Mutating a minibinder against SecB

An exposed beta-strand edge beside a hydrophobic surface poses two chemical problems: a partner has to satisfy backbone hydrogen bonds while fitting side chains against the nonpolar groups next door. Here that site belongs to the protein-export protein SecB, and the partner is a 75-residue minibinder. All structures and binding outcomes come from computer prediction, not measurement.

Target sequence: MSMQSPEGGPPPADSPHLRVIAQYVKELSFRNPMAATSARAADAQPTIDMGVEVKSRPIGDAGDAYEVDLHISVDAKRDDQAMFSVDLTYSGLFQFMNVQQSDVEPLLWIECPRLLFPFSRQILAEITREGGYPPLLINPIDFTPLYWAELREREAKGAPVDFQQPNPFGEPR

Starting binder: KERRLIARFTGLSEDSEDVMNGLMAYTMRLAVDSDADLIQAFAEITKNPDGSLTVKVLIKEDGEPTRAFTFTVPA

Predicted complex (target, then binder):
């Protein structure tokens, strides 16, 4: 019974496309060390540190399927004290249909995470709400080339800075 | 062969969304163009008194020298 397939795209008549075979929460952890205090709602804006990790690995022997993990970690702090933390790995199993080898990397690193992100965003919002906080709504990551080109220009014009250098302000002498 | 792309941000706020989006897009493009098994991008975002942002970036790509740069985003 193929009705459980999430793919609703056009028929594959030689056009390249991406089929989502499955998607799932792989890991989810939530820590809430301030849960017993009532100061959370009265706080000024917390400081958010966030990590995003994308991992990919081939699946099977045919060379056309990959598992992609979208890992999002969030650490919220108030006055240098831990408020909450979340670690979510949301993953998908993808099959690439009629795809040239040169198209595989853009699909793995751009398109697959873009497809997984809305589900991970909703899960993060729900778990923070259940933790007694306003829902954490991470804005959609914009994967368009325009932002990529903008940052490359800034890299070419910016002064190099090592975070461990004595002058962290970036203006070399 | 398992490959990893890691981006980490400290100091995020509502004012830093464009920086986060830009660095994510940049890092994902590096992963597309690179044969490295691990690419890491770190961004430290500091809001200045005038409302502008100072962004310090560190890029670690396996097999390449570590790259660092800084820029300011106007308020």
């Amino acid at each position: 019974m193929s009705m459980q397939s999430p793919e609703g795209g056009p028929p594959p008549a030689d056009s390249p496309h991406l089929r989502v075979i499955a998607q799932y929460v792989k890991e989810l952890s939530f820590r809430n060390p301030m849960a017993a205090t009532s100061a959370r709602a009265a706080d000024a804006q917390p400081t958010i540190d966030m990590g995003v990790e994308v991992k990919s690995r081939p699946i099977g022997d045919a060379g056309d399927a990959y598992e992609v993990d979208l890992h999002i970690s969030v650490d919220a702090k108030r006055d240098d004290q831990a408020m909450f933390s979340v670690d979510l790995t949301y993953s998908g199993l993808f099959q690439f249909m009629n795809v040239q080898q040169s198209d595989v990397e853009p699909l793995l690193w751009i398109e697959c995470p873009r497809l997984l992100f809305p589900f991970s965003r909703q899960i993060l919002a729900e778990i923070t709400r259940e933790g007694g906080y306003p829902p954490l709504l991470i804005n959609p990551i914009d994967f368009t080339p325009l932002y990529w080109a903008e940052l490359r220009e800034r890299e070419a014009k910016g002064a190099p800075v090592d975070f461990q250098q004595p002058n962290p302000f970036g203006e070399p002498r | 062969k398992e490959r990893r792309l890691i981006a980490r941000f400290t100091g995020l706020s509502e004012d830093s969304e464009d920086v986060m989006n830009g660095l994510m897009a940049y890092t994902m493009r590096l992963a597309v163009d690179s044969d490295a098994d691990l690419i890491q991008a770190f961004a430290e975002i500091t809001k200045n008194p005038d409302g502008s942002l100072t962004v310090k970036v560190l890029i670690k790509e396996d097999g390449e020298p570590t790259r660092a740069f800084t820029f300011t985003v106007p308020a």

The binder's first strand pairs with the target strand from I48 to S56, and its helix lies against target M50, V52, W109, I141, F143 and W148. Every mutation is in the binder. Each mutant is built on and compared with the reference, the best design so far.

With L12->M and F69->W, binding is expected to increase. On the first strand, M12 keeps leucine's backbone bond to target I48 and its packing on I48 and M50. On the fourth, W69 rests against target E155, as phenylalanine does. Binder M20 also gains target I138, suggesting a snugger fit that cannot be assigned to either mutation. Both enter the reference.

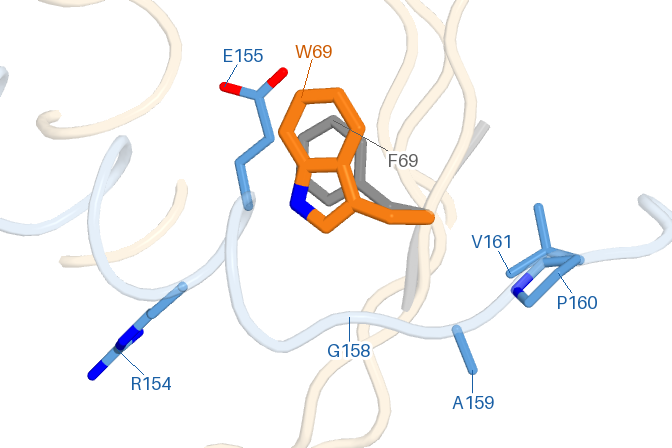
F69->W near target R154, E155 and V161, with the old side chain gray, the new one orange and target residues blue. Dashes in these pictures mark polar contacts in a single prediction; some don't hold up in repeat predictions, and the text doesn't count them.

Calculations indicate that A25->I with L58->F strongly disfavors complex formation. In the reference, helix residue A25 lies against target Y147 and W148, while third-strand L58 grazes target P168 and F169. The mutant has no reliable placement, so crowding by isoleucine is only a guess.

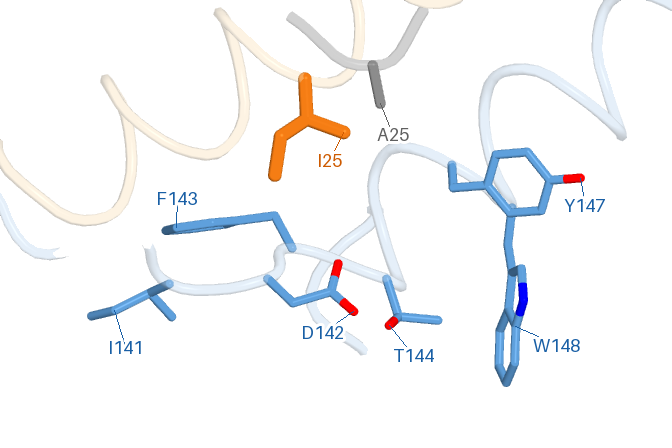
A25->I near target F143, Y147 and W148.

With R29->Q and A41->W, the binder is predicted to hold SecB much less firmly. Helix position 29 still meets target W148, and second-strand position 41 still skims target F169. Elsewhere, binder E2 loses its salt bridge to target K55 and M20 loses target I138, although M28 gains target I141. These modest changes hardly explain so large a drop.

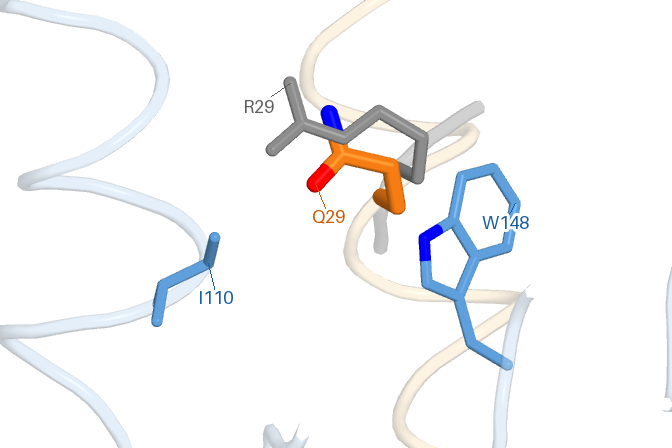
R29->Q with target I110 and W148.

Once A41->V and F42->H are introduced, expected binding falls steeply. Second-strand F42 packs against target P168 and F169 in the reference, but neither new residue keeps a steady contact. The binder shifts, and its G11 loses a backbone bond to target I48. The more polar histidine may suit that nonpolar patch poorly.

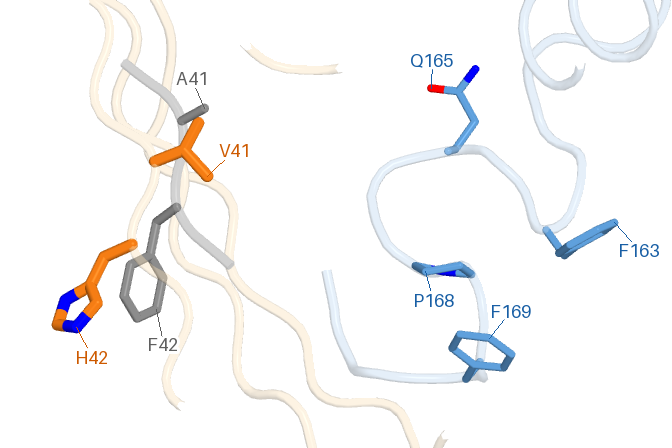
F42->H and A41->V with target F163, P168 and F169.

The pair L30->F and V57->M is computed to disfavor the complex heavily. Neither helix residue L30 nor third-strand V57 has a steady target contact, and the mutant's position is uncertain. The bulkier replacements may disturb the binder's own fold.

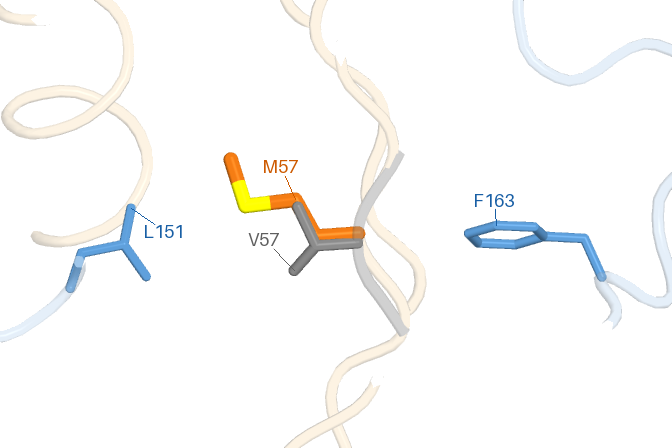
V57->M, overlaid on the reference pose, with target L151 and F163.

With L5->D and A25->E, the modelled grip is far weaker. First-strand L5 normally pairs with the backbone of target V54 and leans on W109. Both contacts vanish, as does the packing at binder position 25, and the binder sits differently. Placing carboxylates against aromatic surfaces probably costs too much in lost hydration.

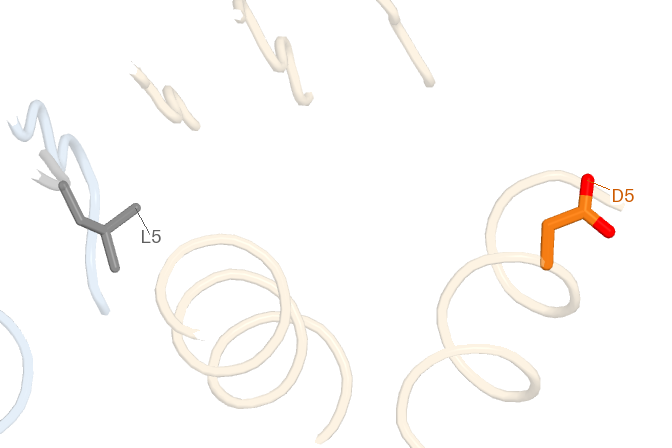
L5->D, with the old binder overlaid on the new pose and no target residue close enough to draw.

For E2->P with A25->M, binding is expected to decrease sharply. Proline removes the binder loop's salt bridges to target K55 and R57, and M25 meets target F143 instead of Y147 and W148. In the shifted pose, binder R3 loses its backbone bond to target S56, and M24 leaves target I141. Lost charge pairing and added bulk could both contribute.

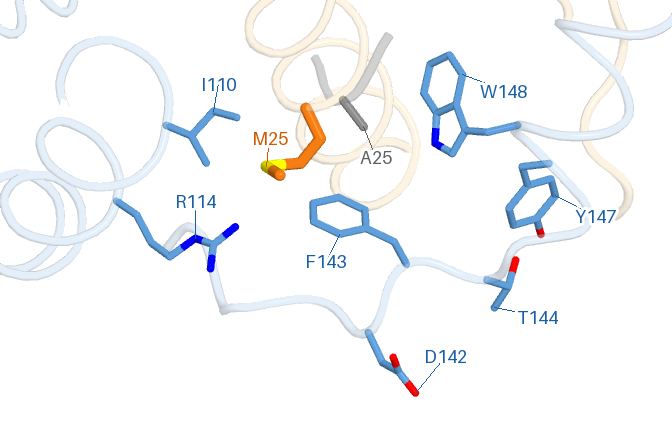
A25->M among target F143, Y147 and W148.

Calculations show Y26->V with A68->W disfavoring the complex. Helix residue Y26 touches target W148, L151 and R152 and hydrogen-bonds to E155, whereas valine retains only W148. The binder shifts, and fourth-strand W68 reaches target P166, N167 and P168, apparently too little compensation.

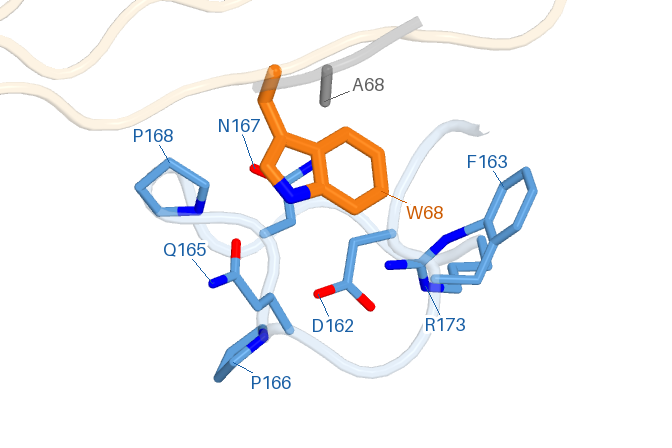
A68->W beside target P166, N167 and P168.

With L5->W and R67->V, the predicted hold is much looser, and no dependable pose emerges. Fourth-strand R67 only brushes target E155 in the reference, while L5 sits in the paired strand against target W109. Tryptophan may be too large there, though its effect is not isolated.

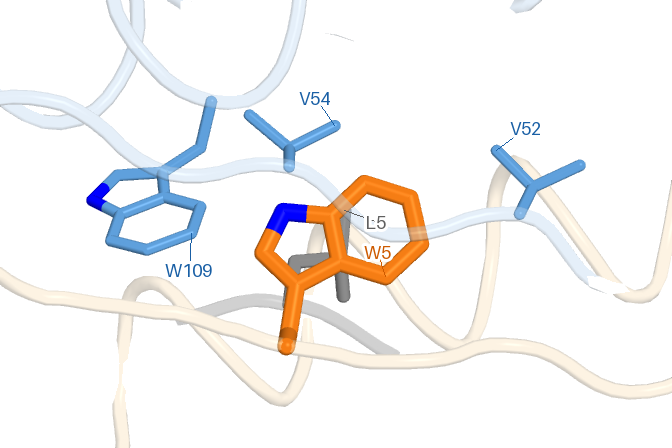
L5->W with target V52, V54 and W109.

After G22->R and Q40->R, binding is expected to stay about level. The binder shifts, and helix residue R22 bonds to the backbone of target P168 and lies against F169, while second-strand position 40 gives up its own contact with F169. Gain and loss may cancel, and the reference stands.

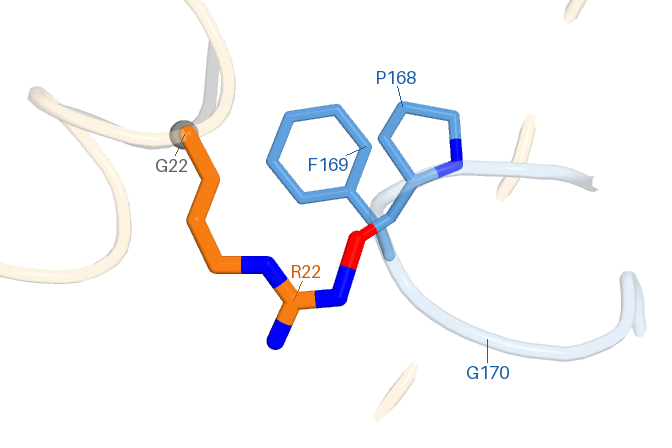
G22->R near target P168 and F169, with the old binder overlaid on the new pose.

Together, N21->L and E44->T are calculated to disfavor binding strongly. Helix residue N21 rests on target Y147, but leucine only grazes target N139, P140 and I141. Second-strand position 44 has no steady contact either way. The pose shifts and binder E2 loses its salt bridge to target K55, so the extra hydrophobicity seems to find no useful home.

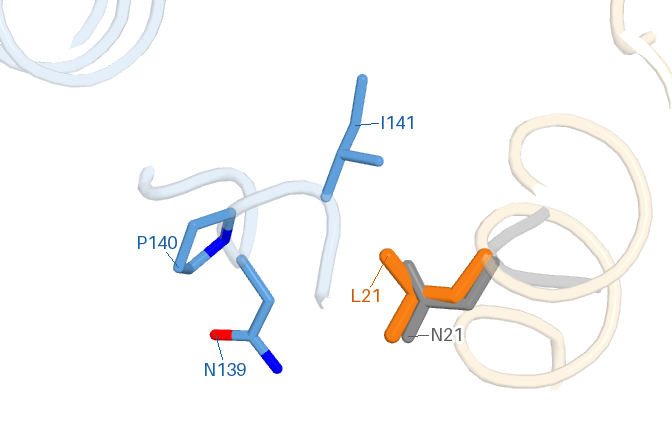
N21->L near target N139, P140 and I141, with the old binder overlaid on the new pose.

With L5->F and M20->F, the binder is predicted to hold SecB more firmly. F5 preserves the backbone bond to target V54 and the contact with W109, and now packs against V54 too. On the helix, F20 keeps target M50 and I138 and adds I141. Phenyl rings plausibly fill these nonpolar spaces without upsetting strand pairing. Both mutations join the reference.

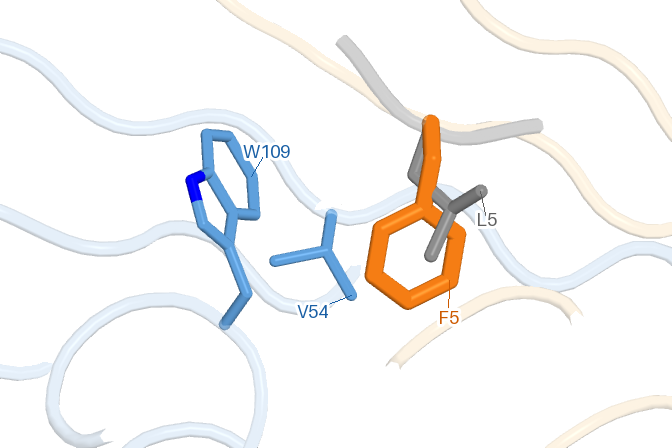
L5->F with target V54 and W109.

Once M24->I and A25->Y are added, expected binding drops greatly. I24 keeps methionine's contacts with target V52 and I141. A25, which now only skims target D142, becomes a tyrosine lying on target F143 and W148. Despite the extra packing, binder G11 loses its hydrogen bond to target D49, so a bulkier helix face may strain the paired strand.

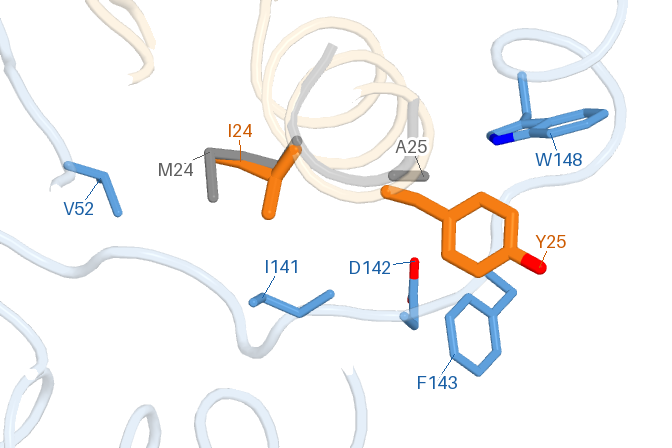
A25->Y and M24->I with target V52, I141, F143 and W148.

Calculations indicate that A7->V with E17->Y favors complex formation. V7 keeps the backbone bond to target V52, and valine generally suits strands better than alanine. On the helix, Y17 still rests on target N139 but moves its hydrogen bond from that residue to the backbone of target L137. Either feature may help, even as the binder shifts, R8 and Q40 leave target F169, and M28 leaves target I141. This mutant becomes the reference.

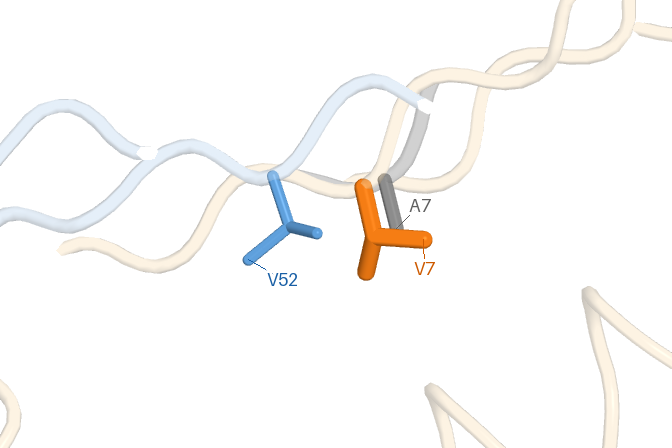
A7->V beside target V52.

With N21->K and A25->T, the modelled hold is about as firm as before. K21 drops faint contacts with target P140, I141 and D142, and position 25 trades target F143 for L146. In the shifted pose, binder Y17 gains a bond to the backbone of target P140. Threonine may be small enough to fit, but neither mutation is kept.

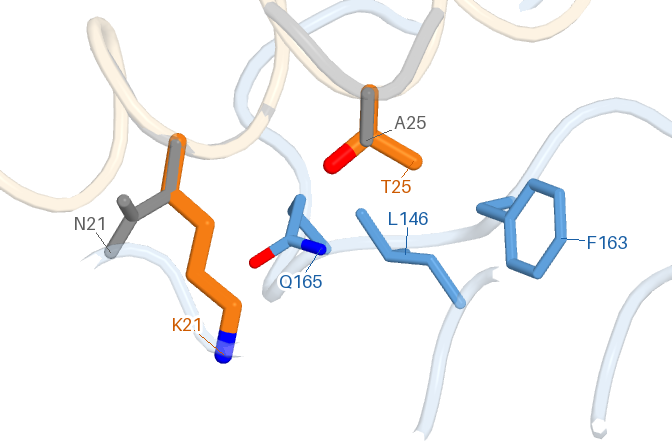
N21->K and A25->T with target L146, F163 and Q165, the old binder overlaid on the new pose.

For G22->E with L23->F, binding is expected to decrease greatly. Neither helix position steadily touches SecB in the reference. E22 now hydrogen-bonds to and packs against target W148, while F23 brushes target W148 and L151. The accompanying shift may be costly, but the contacts do not explain the loss.

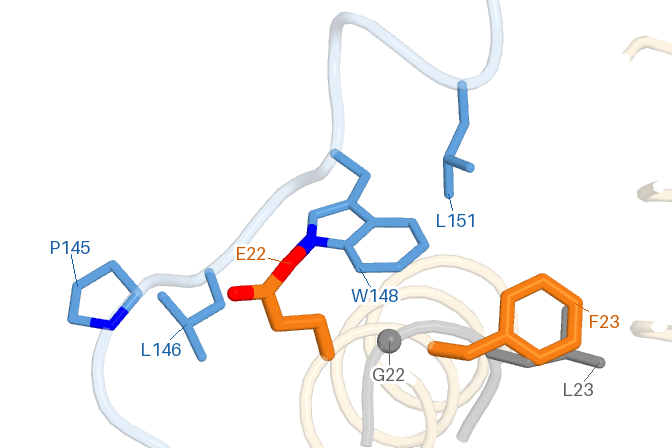
G22->E and L23->F near target W148 and L151.

The combination of L23->E and T70->S is computed to disfavor the complex severely, leaving no trustworthy pose. Neither L23 nor fourth-strand T70 has a steady target contact, so the damage may be internal, perhaps from a charge where the fold needs a nonpolar residue.

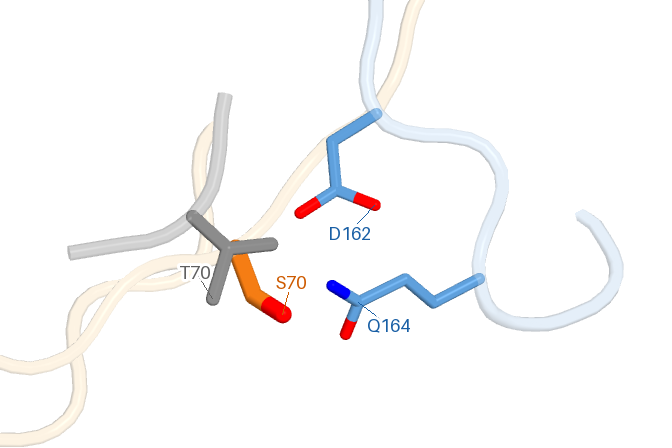
T70->S, overlaid on the reference pose, with target D162 and Q164.

The best design overall carries L5->F, A7->V, L12->M, E17->Y, M20->F and F69->W. It is predicted to bind far better than the starting binder, with a confidently modelled interface.

Final binder: KERRFIVRFTGMSEDSYDVFNGLMAYTMRLAVDSDADLIQAFAEITKNPDGSLTVKVLIKEDGEPTRAWTFTVPA

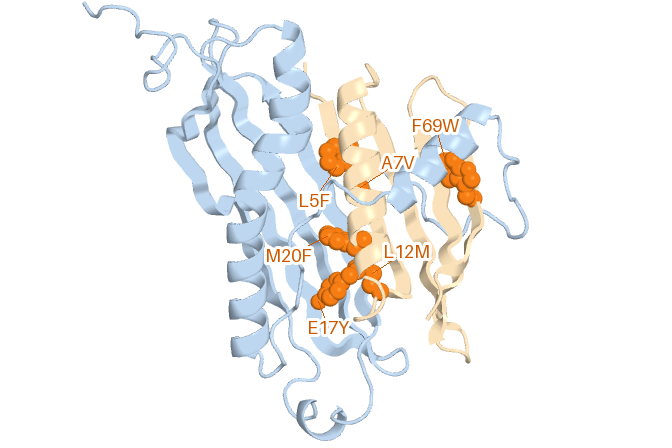
The final complex, with SecB pale blue, the binder pale orange and side chains that differ from the start as orange spheres.

Because the mutations come in pairs, preferences at single positions remain inferences. The predictions favor an intact binder strand from R3 to M12, paired with the target backbone from S56 to I48. Along it, R3 and R4 form salt bridges to target E105 and E53 respectively, F5 covers target V54 and W109, valine suits position 7, and M12 lies on target I48 and M50.

On the helix, they favor a largely nonpolar face: F20 against target M50, F117 and I138, M24 against target V52 and I141, M28 against target F143, and A31 and V32 around target W109. Y17 supplies a hydrogen bond to the target loop, and position 25 fares best when small, as alanine or threonine.

The predictions argue against aspartate or tryptophan at binder position 5, large or charged residues at 25, and added bulk or charge at positions such as 23, 30 and 57 that may support the fold. Extra contacts alone do not ensure better predicted binding, especially when the strand loses hydrogen bonds.